# Mutating an antibody Fv against a RelE/ParE family toxin

The surface this antibody covers is largely helical, mixing charged and hydrophobic side chains, with neighbouring strands and loops completing the site. It belongs to a type II toxin-antitoxin system RelE/ParE family toxin from Bryobacterales. All structures and binding changes here are computed predictions, not experimental observations.

Target sequence: MTRKVAYQGAVFAIAFAREQCGAYPGCEFFDGLAQLDKAKLMALFRIAGDHGKFFNPEKFGDLRGGLFEFKSFHIRMPFAYAKNERGLILITHGFIKKKAKTPKEEIARAWRIYEEDQAQTKLTIVGKTKR

Starting design: VH: QVQLQESGPGLVKPSQTLSLTCTVSGYSGNTPDNWNWIRQHPGKGLEWIGYISDSGRTNYNPSLKSRVTISRDTSKNQFSLKLSSVTAADTAVYYCARQFFYLDYWGQGTLVTVSS VL: DVVMTQSPLSLPVTLGQPASISCRSSQSLLEEDVPPLLEWFQQRPGQSPRLLIYGGSNRASGVPDRFSGSGSGTDFTLKISRVEAEDVGVYYCYQTRYEPYTFGQGTKLEIK

Backbone model:
Amino acid sequence: MTRKVAYQGAVFAIAFAREQCGAYPGCEFFDGLAQLDKAKLMALFRIAGDHGKFFNPEKFGDLRGGLFEFKSFHIRMPFAYAKNERGLILITHGFIKKKAKTPKEEIARAWRIYEEDQAQTKLTIVGKTKR
Amino acid sequence: QVQLQESGPGLVKPSQTLSLTCTVSGYSGNTPDNWNWIRQHPGKGLEWIGYISDSGRTNYNPSLKSRVTISRDTSKNQFSLKLSSVTAADTAVYYCARQFFYLDYWGQGTLVTVSS
Amino acid sequence: DVVMTQSPLSLPVTLGQPASISCRSSQSLLEEDVPPLLEWFQQRPGQSPRLLIYGGSNRASGVPDRFSGSGSGTDFTLKISRVEAEDVGVYYCYQTRYEPYTFGQGTKLEIK
Repeated sequence: MTRKVAYQGAVFAIAFAREQCGAYPGCEFFDGLAQLDKAKLMALFRIAGDHGKFFNPEKFGDLRGGLFEFKSFHIRMPFAYAKNERGLILITHGFIKKKAKTPKEEIARAWRIYEEDQAQTKLTIVGKTKR
Repeated sequence: QVQLQESGPGLVKPSQTLSLTCTVSGYSGNTPDNWNWIRQHPGKGLEWIGYISDSGRTNYNPSLKSRVTISRDTSKNQFSLKLSSVTAADTAVYYCARQFFYLDYWGQGTLVTVSS
Repeated sequence: DVVMTQSPLSLPVTLGQPASISCRSSQSLLEEDVPPLLEWFQQRPGQSPRLLIYGGSNRASGVPDRFSGSGSGTDFTLKISRVEAEDVGVYYCYQTRYEPYTFGQGTKLEIK
């Protein structure tokens, strides 16, 4: 089983977490974005992948407990560091921030996806991302 | 290396459906890609038709949206174009192309002529 | 739709001389913190298009360094520092900032 890699950075690979059923909710969300929104998120993936630092609260959020998020306008993509693989950041899913939407439900969803991914010991990265 | 190859009939009658398949080889499925159809009219240059993403989401040029269906068969590493109700204006070379942010791999192209 | 206007449409060039192709978009492709969503393609006679430049200025893998891209906003330029016989073909700019994605009309480069 092969991981879906959004960006291979100098310090971290940025990849999408896989649910136990075989779905990649972060990748499915990313695929549905307009090209400009993808490009803006890719710029954030490059910062995280190449430097491993997050200090701009307009671009990166701390959701506590080792969960973080990429932020672009209304788009949010939660992520966490993989426990079992060095140099790997896992994006769990994406959502559109709305006033009525509870952050607790999105945090719970992120941790469920993360734990399902981390239980799958056969996931591998096959080669490098072009460009 | 990723390779793409178009296949399908080179001649289609007016009012019928143009149907093409792109076969993808050398692809590991390790990036979030869009699978595009692009056509080139004689003397008019290139026109983006649309794409289907790895997750099955489609995006079509509004000028063709009412007539276009792009679909995937992931078990065969293929994606397909159907263009309905064709006219002579649909005569073109049809290309499939991979997009990971950029259109970096193209098929060889296949000429489809619409003629009675 | 965003209109991509190329200039010139026909470009005869002497071997070894520079060539310059302009592409103007009807809307700005400039965005904070991202490269312009603009690509350049080369189509040699009888071949499919080949990616030359992405992000306005970055050469694709395997593209000779005599090709360069520049510009931002609405105005973009592809330059060939020394034209070779193998550079004959049609060159296209292409934007993906706005849907539908659109190509320029093409510039046919020929050797005088």

Binder residues carry H: for the heavy chain or L: for the light chain, and residues without a prefix belong to the target. Numbering is sequential along each chain, not an antibody scheme.

At the start, the heavy-chain loop CDR-H1 lies against Lys4, Val5, Phe16 and Phe30, while CDR-H2 covers Glu28, Asp31 and Gly32. CDR-H3 and the light chain meet the stretch from Gln35 to Met42, and CDR-L1 forms salt bridges with Lys40 and Lys59. Each trial modifies the best design so far, called the working design, and is compared with it.

## Trial 1: H:P32M

Predicted affinity for the H:P32M variant goes down. H:Pro32, in CDR-H1, rests against Phe16 and Phe30. Methionine keeps both contacts and reaches Ala6, and H:Asn34 gains a hydrogen bond to Lys38. However, the backbone hydrogen bonds from H:Gly29 to Lys4 and from H:Asn30 to Val5 disappear. Proline restricts the backbone, so it may hold the loop in a shape that suits this surface. The starting design is kept.

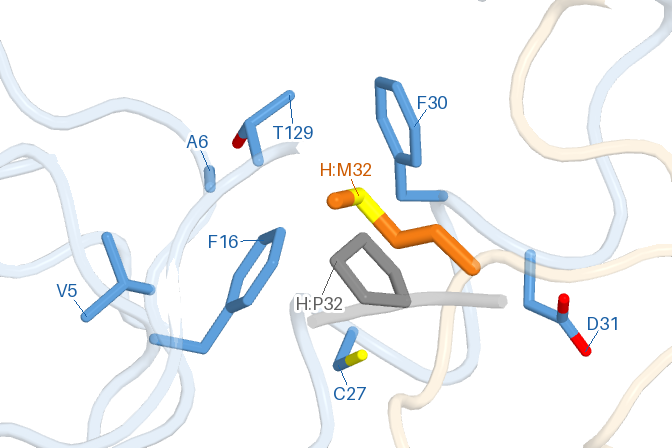
H:P32M near Ala6, Phe16 and Phe30, with the old side chain in gray, the new one in orange and target residues in blue. Dashes in these pictures mark polar contacts in a single prediction; some don't hold up in repeat predictions, and the text doesn't count them.

## Trial 2: H:F101E

Where H:F101E is made, modelled affinity climbs sharply. In CDR-H3, H:Phe101 touches Phe30, Lys38 and Met42, and its backbone hydrogen-bonds to Gln35. Glutamate keeps only the Met42 contact but adds a salt bridge with Arg46, while H:Phe100 also settles against Met42. Pairing with the arginine appears to be worth more than the lost aromatic packing. H:F101E enters the working design.

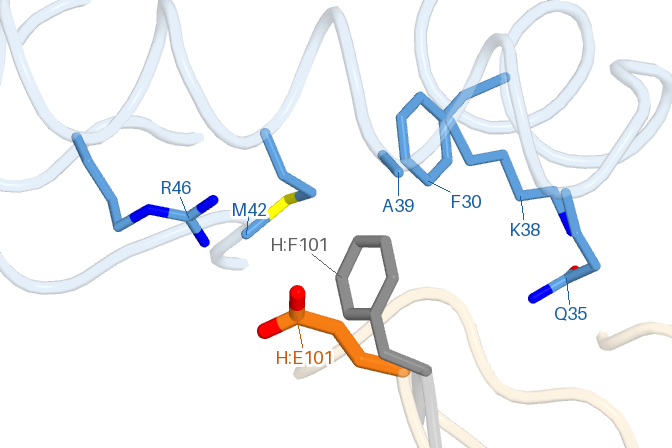
H:F101E with Phe30, Gln35, Lys38, Met42 and Arg46.

## Trial 3: H:P32S

For predicted binding, H:P32S is very harmful. In the working design, the proline contacts Phe16, Cys27 and Phe30. Serine retains only Phe30 and hydrogen-bonds to Asp31, and H:Phe100 loses its contact with Met42. A small polar side chain probably covers this hydrophobic patch poorly, and the new bond does not compensate. Proline stays.

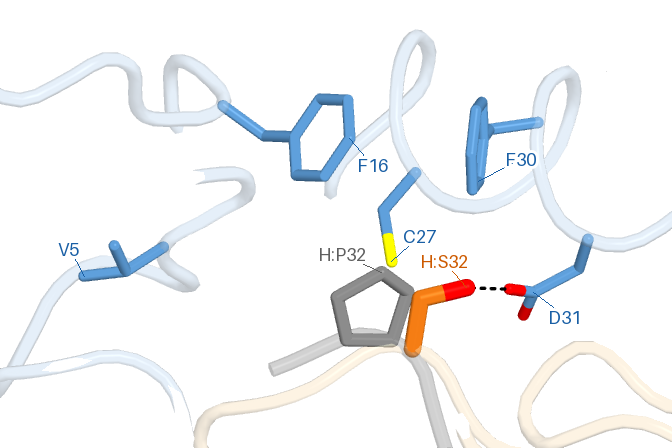
H:P32S with Phe16, Cys27, Phe30 and Asp31.

## Trial 4: H:N30D and H:E101D

Computed affinity for the variant carrying H:N30D and H:E101D drops steeply. In CDR-H1, H:Asn30 shares a backbone hydrogen bond with Val5, whereas aspartate only grazes Lys4 and Val5. H:Asp101 bonds to Gln35 through its backbone but loses both Met42 and Arg46. New contacts elsewhere, with Gln35, Ala39 and Lys40, do not rescue the pair. This trial alone cannot divide the blame, and neither mutation is kept.

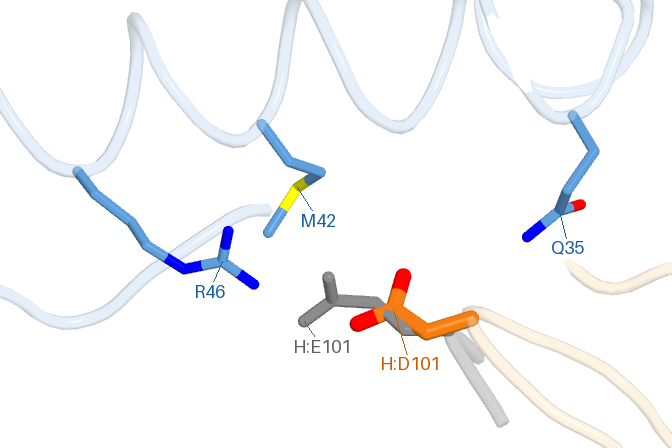
H:E101D with Gln35, Met42 and Arg46.

## Trial 5: H:N30Y and H:Q99Y

Where H:N30Y and H:Q99Y are made together, expected affinity is roughly preserved. H:Tyr30 keeps the backbone bond to Val5 and adds packing against Thr2 and Val126. In CDR-H3, H:Gln99 hardly reaches Gln35, while tyrosine lies against it and forms a hydrogen bond. Meanwhile, L:Thr96 and L:Tyr101 lose contact with Gln35, so gains and losses may cancel. The working design is unchanged.

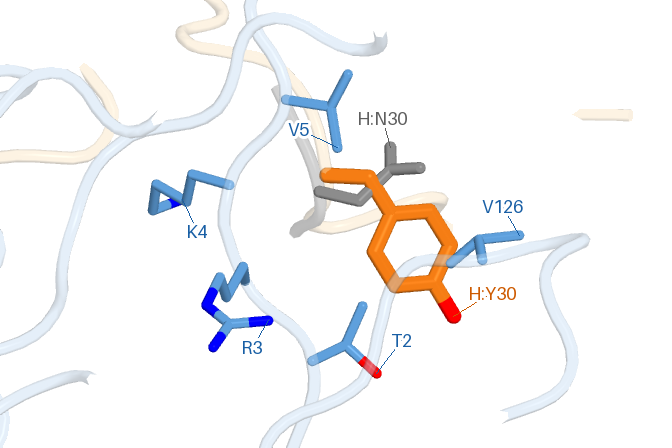
H:N30Y with Thr2, Lys4, Val5 and Val126.

## Trial 6: H:E101D

For modelled binding, H:E101D alone is strongly damaging. Aspartate is one methylene shorter than glutamate. Here it keeps the salt bridge with Arg46 and gains a backbone hydrogen bond to Gln35, but it no longer touches Met42. Phenylalanine offers the Met42 contact without the charge, and aspartate the charge without that contact, which suggests that this position needs both. Glutamate stays.

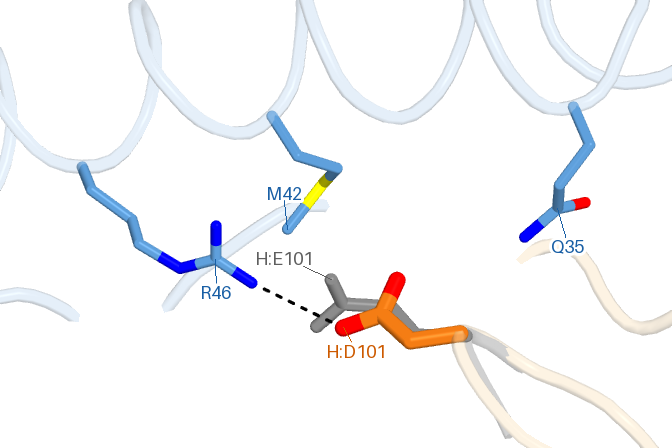
H:E101D beside Gln35, Met42 and Arg46.

## Trial 7: H:D54K

Predicted affinity for the H:D54K variant falls a long way. H:Asp54, in CDR-H2, makes only glancing contact with Lys4 and Asp31. Lysine places a positive charge close to Lys4, probably turning an attraction into a repulsion, since charges interact without tight packing. Added hydrogen bonds from H:Asn34 to Lys38 and from the H:Glu101 backbone to Gln35 do not offset the change, and the mutation is dropped.

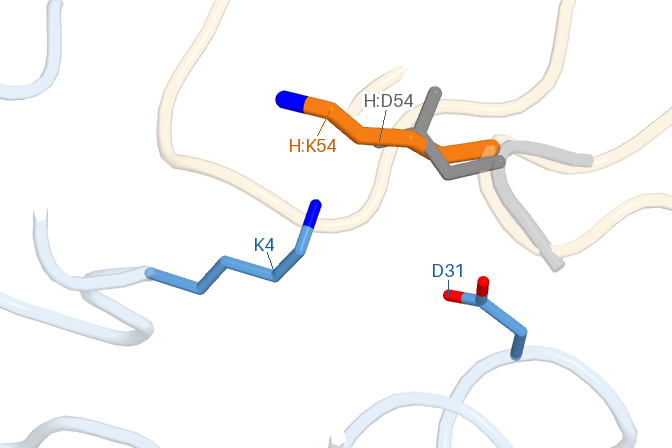
H:D54K with Lys4 and Asp31.

## Trial 8: H:D54Q

Where H:D54Q is made, computed affinity declines. Glutamine still brushes Asp31 but loses the aspartate's marginal contact with Lys4. Removing the negative charge costs less than reversing it, which fits an electrostatic role for H:Asp54, although no salt bridge is modelled there. Aspartate stays.

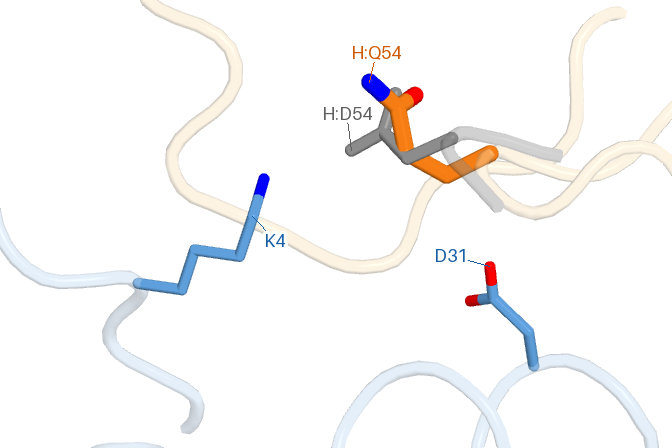
H:D54Q with Lys4 and Asp31.

## Trial 9: H:S55N

For predicted binding, H:S55N makes little difference. In CDR-H2, H:Ser55 sits against Glu28 and Asp31, bonding to Asp31 through both backbone and side chain. Asparagine keeps all but the backbone bond. Nearby, H:Ser53 exchanges packing against Asp31 for a hydrogen bond to it, and L:Thr96 loses contact with Gln35. The polar network seems to rearrange at little cost. The working design retains serine.

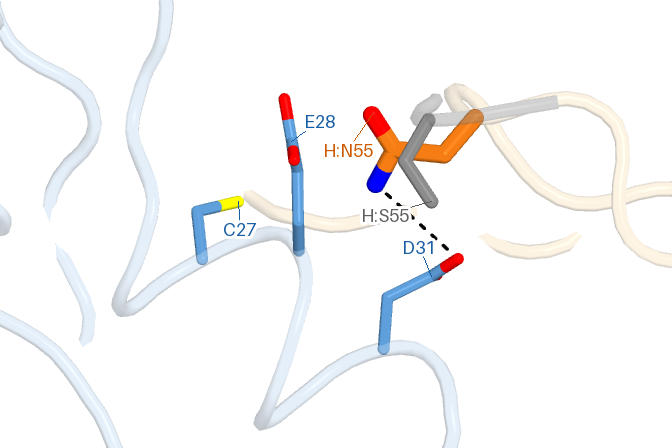
H:S55N with Cys27, Glu28 and Asp31.

## Trial 10: H:P32E and L:Y101T

Expected affinity for the variant with H:P32E and L:Y101T goes down greatly. Beforehand, H:Pro32 contacts Phe16, Cys27 and Phe30, and L:Tyr101, in CDR-L3, leans on Gln35. The variant cannot be placed reliably on the target, so its contacts offer no explanation. A carboxylate against the hydrophobic patch is a plausible problem, but neither mutation is tested alone. Both are discarded.

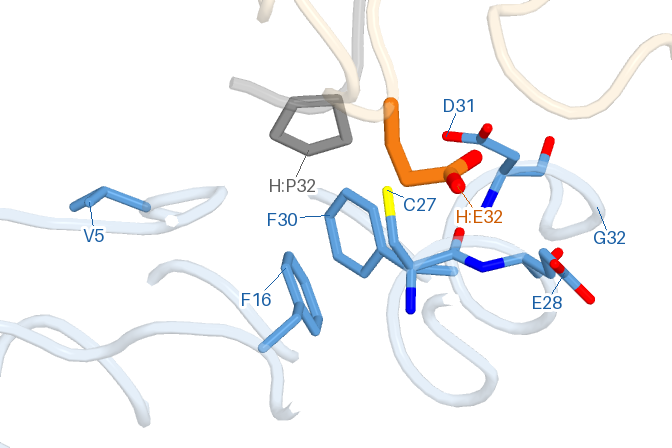
H:P32E, laid onto the earlier design's pose, with Phe16, Cys27, Phe30 and Asp31.

## Trial 11: H:R57Y

Where H:R57Y is made, modelled affinity rises. H:Arg57, in CDR-H2, hydrogen-bonds to the backbone of Glu28 and lies over Asp31 and Gly32. Tyrosine gives up that bond and packs against all three residues. Because glycine has no side chain, the helix may offer a shallow platform that suits a flat ring, even between acidic neighbours. H:R57Y joins H:F101E in the working design.

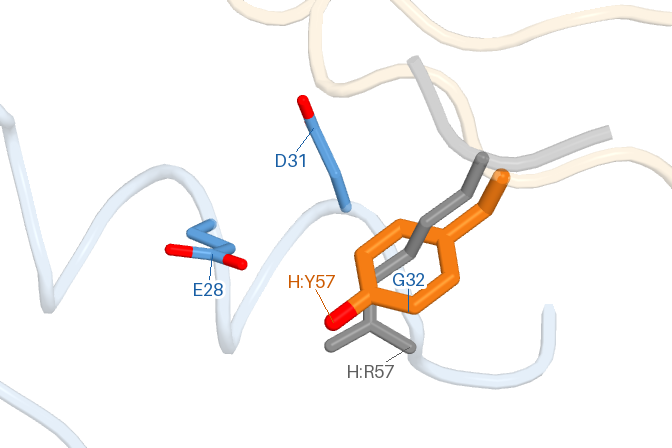
H:R57Y with Glu28, Asp31 and Gly32.

## Trial 12: H:D54P

For computed binding, H:D54P is severely harmful. Proline packs against Asp31, which the aspartate only skims. Elsewhere, H:Pro32 loses Phe16, H:Tyr57 loses Glu28, and H:Asn34 loses a hydrogen bond to Gln35. Besides removing the charge, proline may distort CDR-H2 and disturb the adjacent loop. Aspartate is kept again.

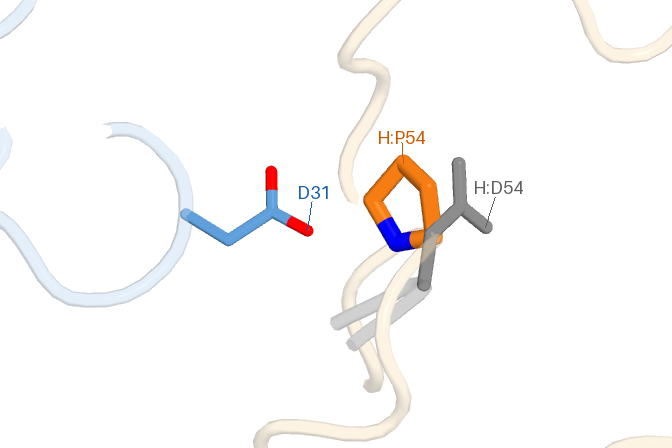
H:D54P with Asp31.

## Trial 13: H:T31Y

Predicted affinity for the H:T31Y variant decreases. H:Thr31, in CDR-H1, scarcely meets Val5. Tyrosine packs against Val5 and Lys128 and hydrogen-bonds to the Lys128 backbone. These contacts look favorable and do not explain the result. Threonine stays.

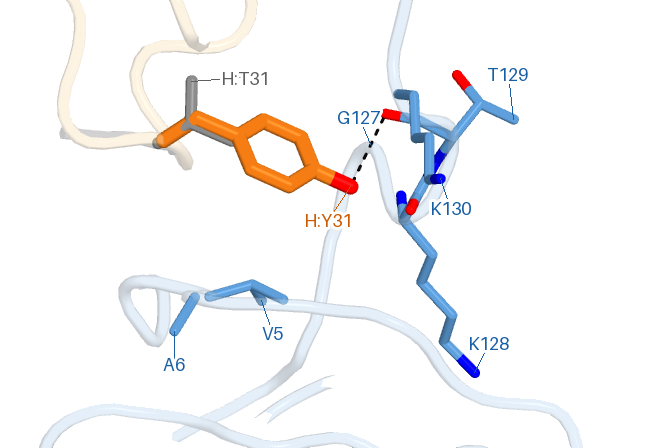
H:T31Y with Val5, Ala6, Lys128 and Thr129.

## Trial 14: L:R97H and L:Y101E

Where L:R97H and L:Y101E are made together, expected affinity climbs. Both lie in CDR-L3. Histidine rests on Leu36 as the arginine does, while glutamate replaces the tyrosine's packing against Gln35 with a hydrogen bond. H:Gln99 also gains a bond to Gln35 as H:Asn34 loses one, and L:Leu37 picks up Ala39. Better polar pairing around Gln35 may contribute, as may the more negative charge near several basic target residues, but neither mutation can take the credit alone. Both are kept.

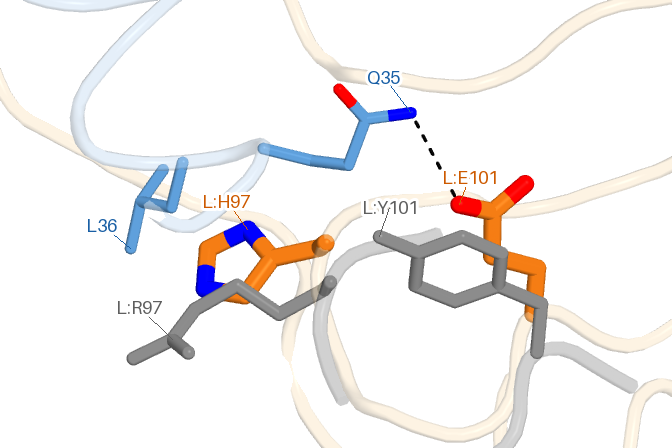
L:R97H and L:Y101E with Gln35 and Leu36.

## The final design: H:R57Y, H:F101E, L:R97H and L:Y101E

The best design overall carries these four mutations. It is predicted to bind far better than the starting design, and its interface is modelled with confidence.

Final design: VH: QVQLQESGPGLVKPSQTLSLTCTVSGYSGNTPDNWNWIRQHPGKGLEWIGYISDSGYTNYNPSLKSRVTISRDTSKNQFSLKLSSVTAADTAVYYCARQFEYLDYWGQGTLVTVSS VL: DVVMTQSPLSLPVTLGQPASISCRSSQSLLEEDVPPLLEWFQQRPGQSPRLLIYGGSNRASGVPDRFSGSGSGTDFTLKISRVEAEDVGVYYCYQTHYEPETFGQGTKLEIK

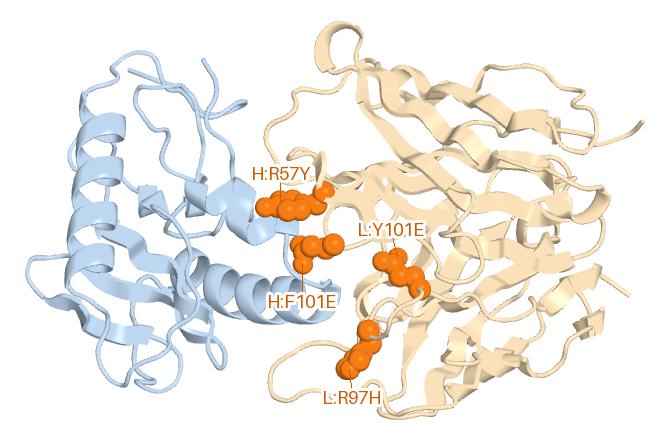
The whole final complex, with the target in pale blue, the binder in pale orange and the side chains that differ from the start as orange spheres.

## What this target wants from a binder

The predictions favor glutamate at H:101, apparently because it both touches Met42 and pairs with Arg46. They favor tyrosine over arginine at H:57, lying across Glu28, Asp31 and Gly32. Proline is the best residue tried at H:32, against Phe16 and Phe30, close to the backbone bond between H:Asn30 and Val5. Aspartate is preferred at H:54 despite its sparse contacts, while H:55 accepts either serine or asparagine as a partner for Asp31.

On the light chain, the predictions favor L:His97 and L:Glu101 as a pair, meeting Leu36 and Gln35. The acidic L:Glu31 and L:Asp33 pair with Lys40 and Lys59 in both the starting and final models, though no trial tests them.

The changes to avoid, by these predictions, are shortening H:Glu101 to aspartate, replacing H:Pro32 with methionine or serine, putting lysine, glutamine or proline at H:54, and enlarging H:Thr31 to tyrosine. Extra contacts alone are a poor guide on this surface, so weigh each against its chemistry and against what the rest of the interface gives up.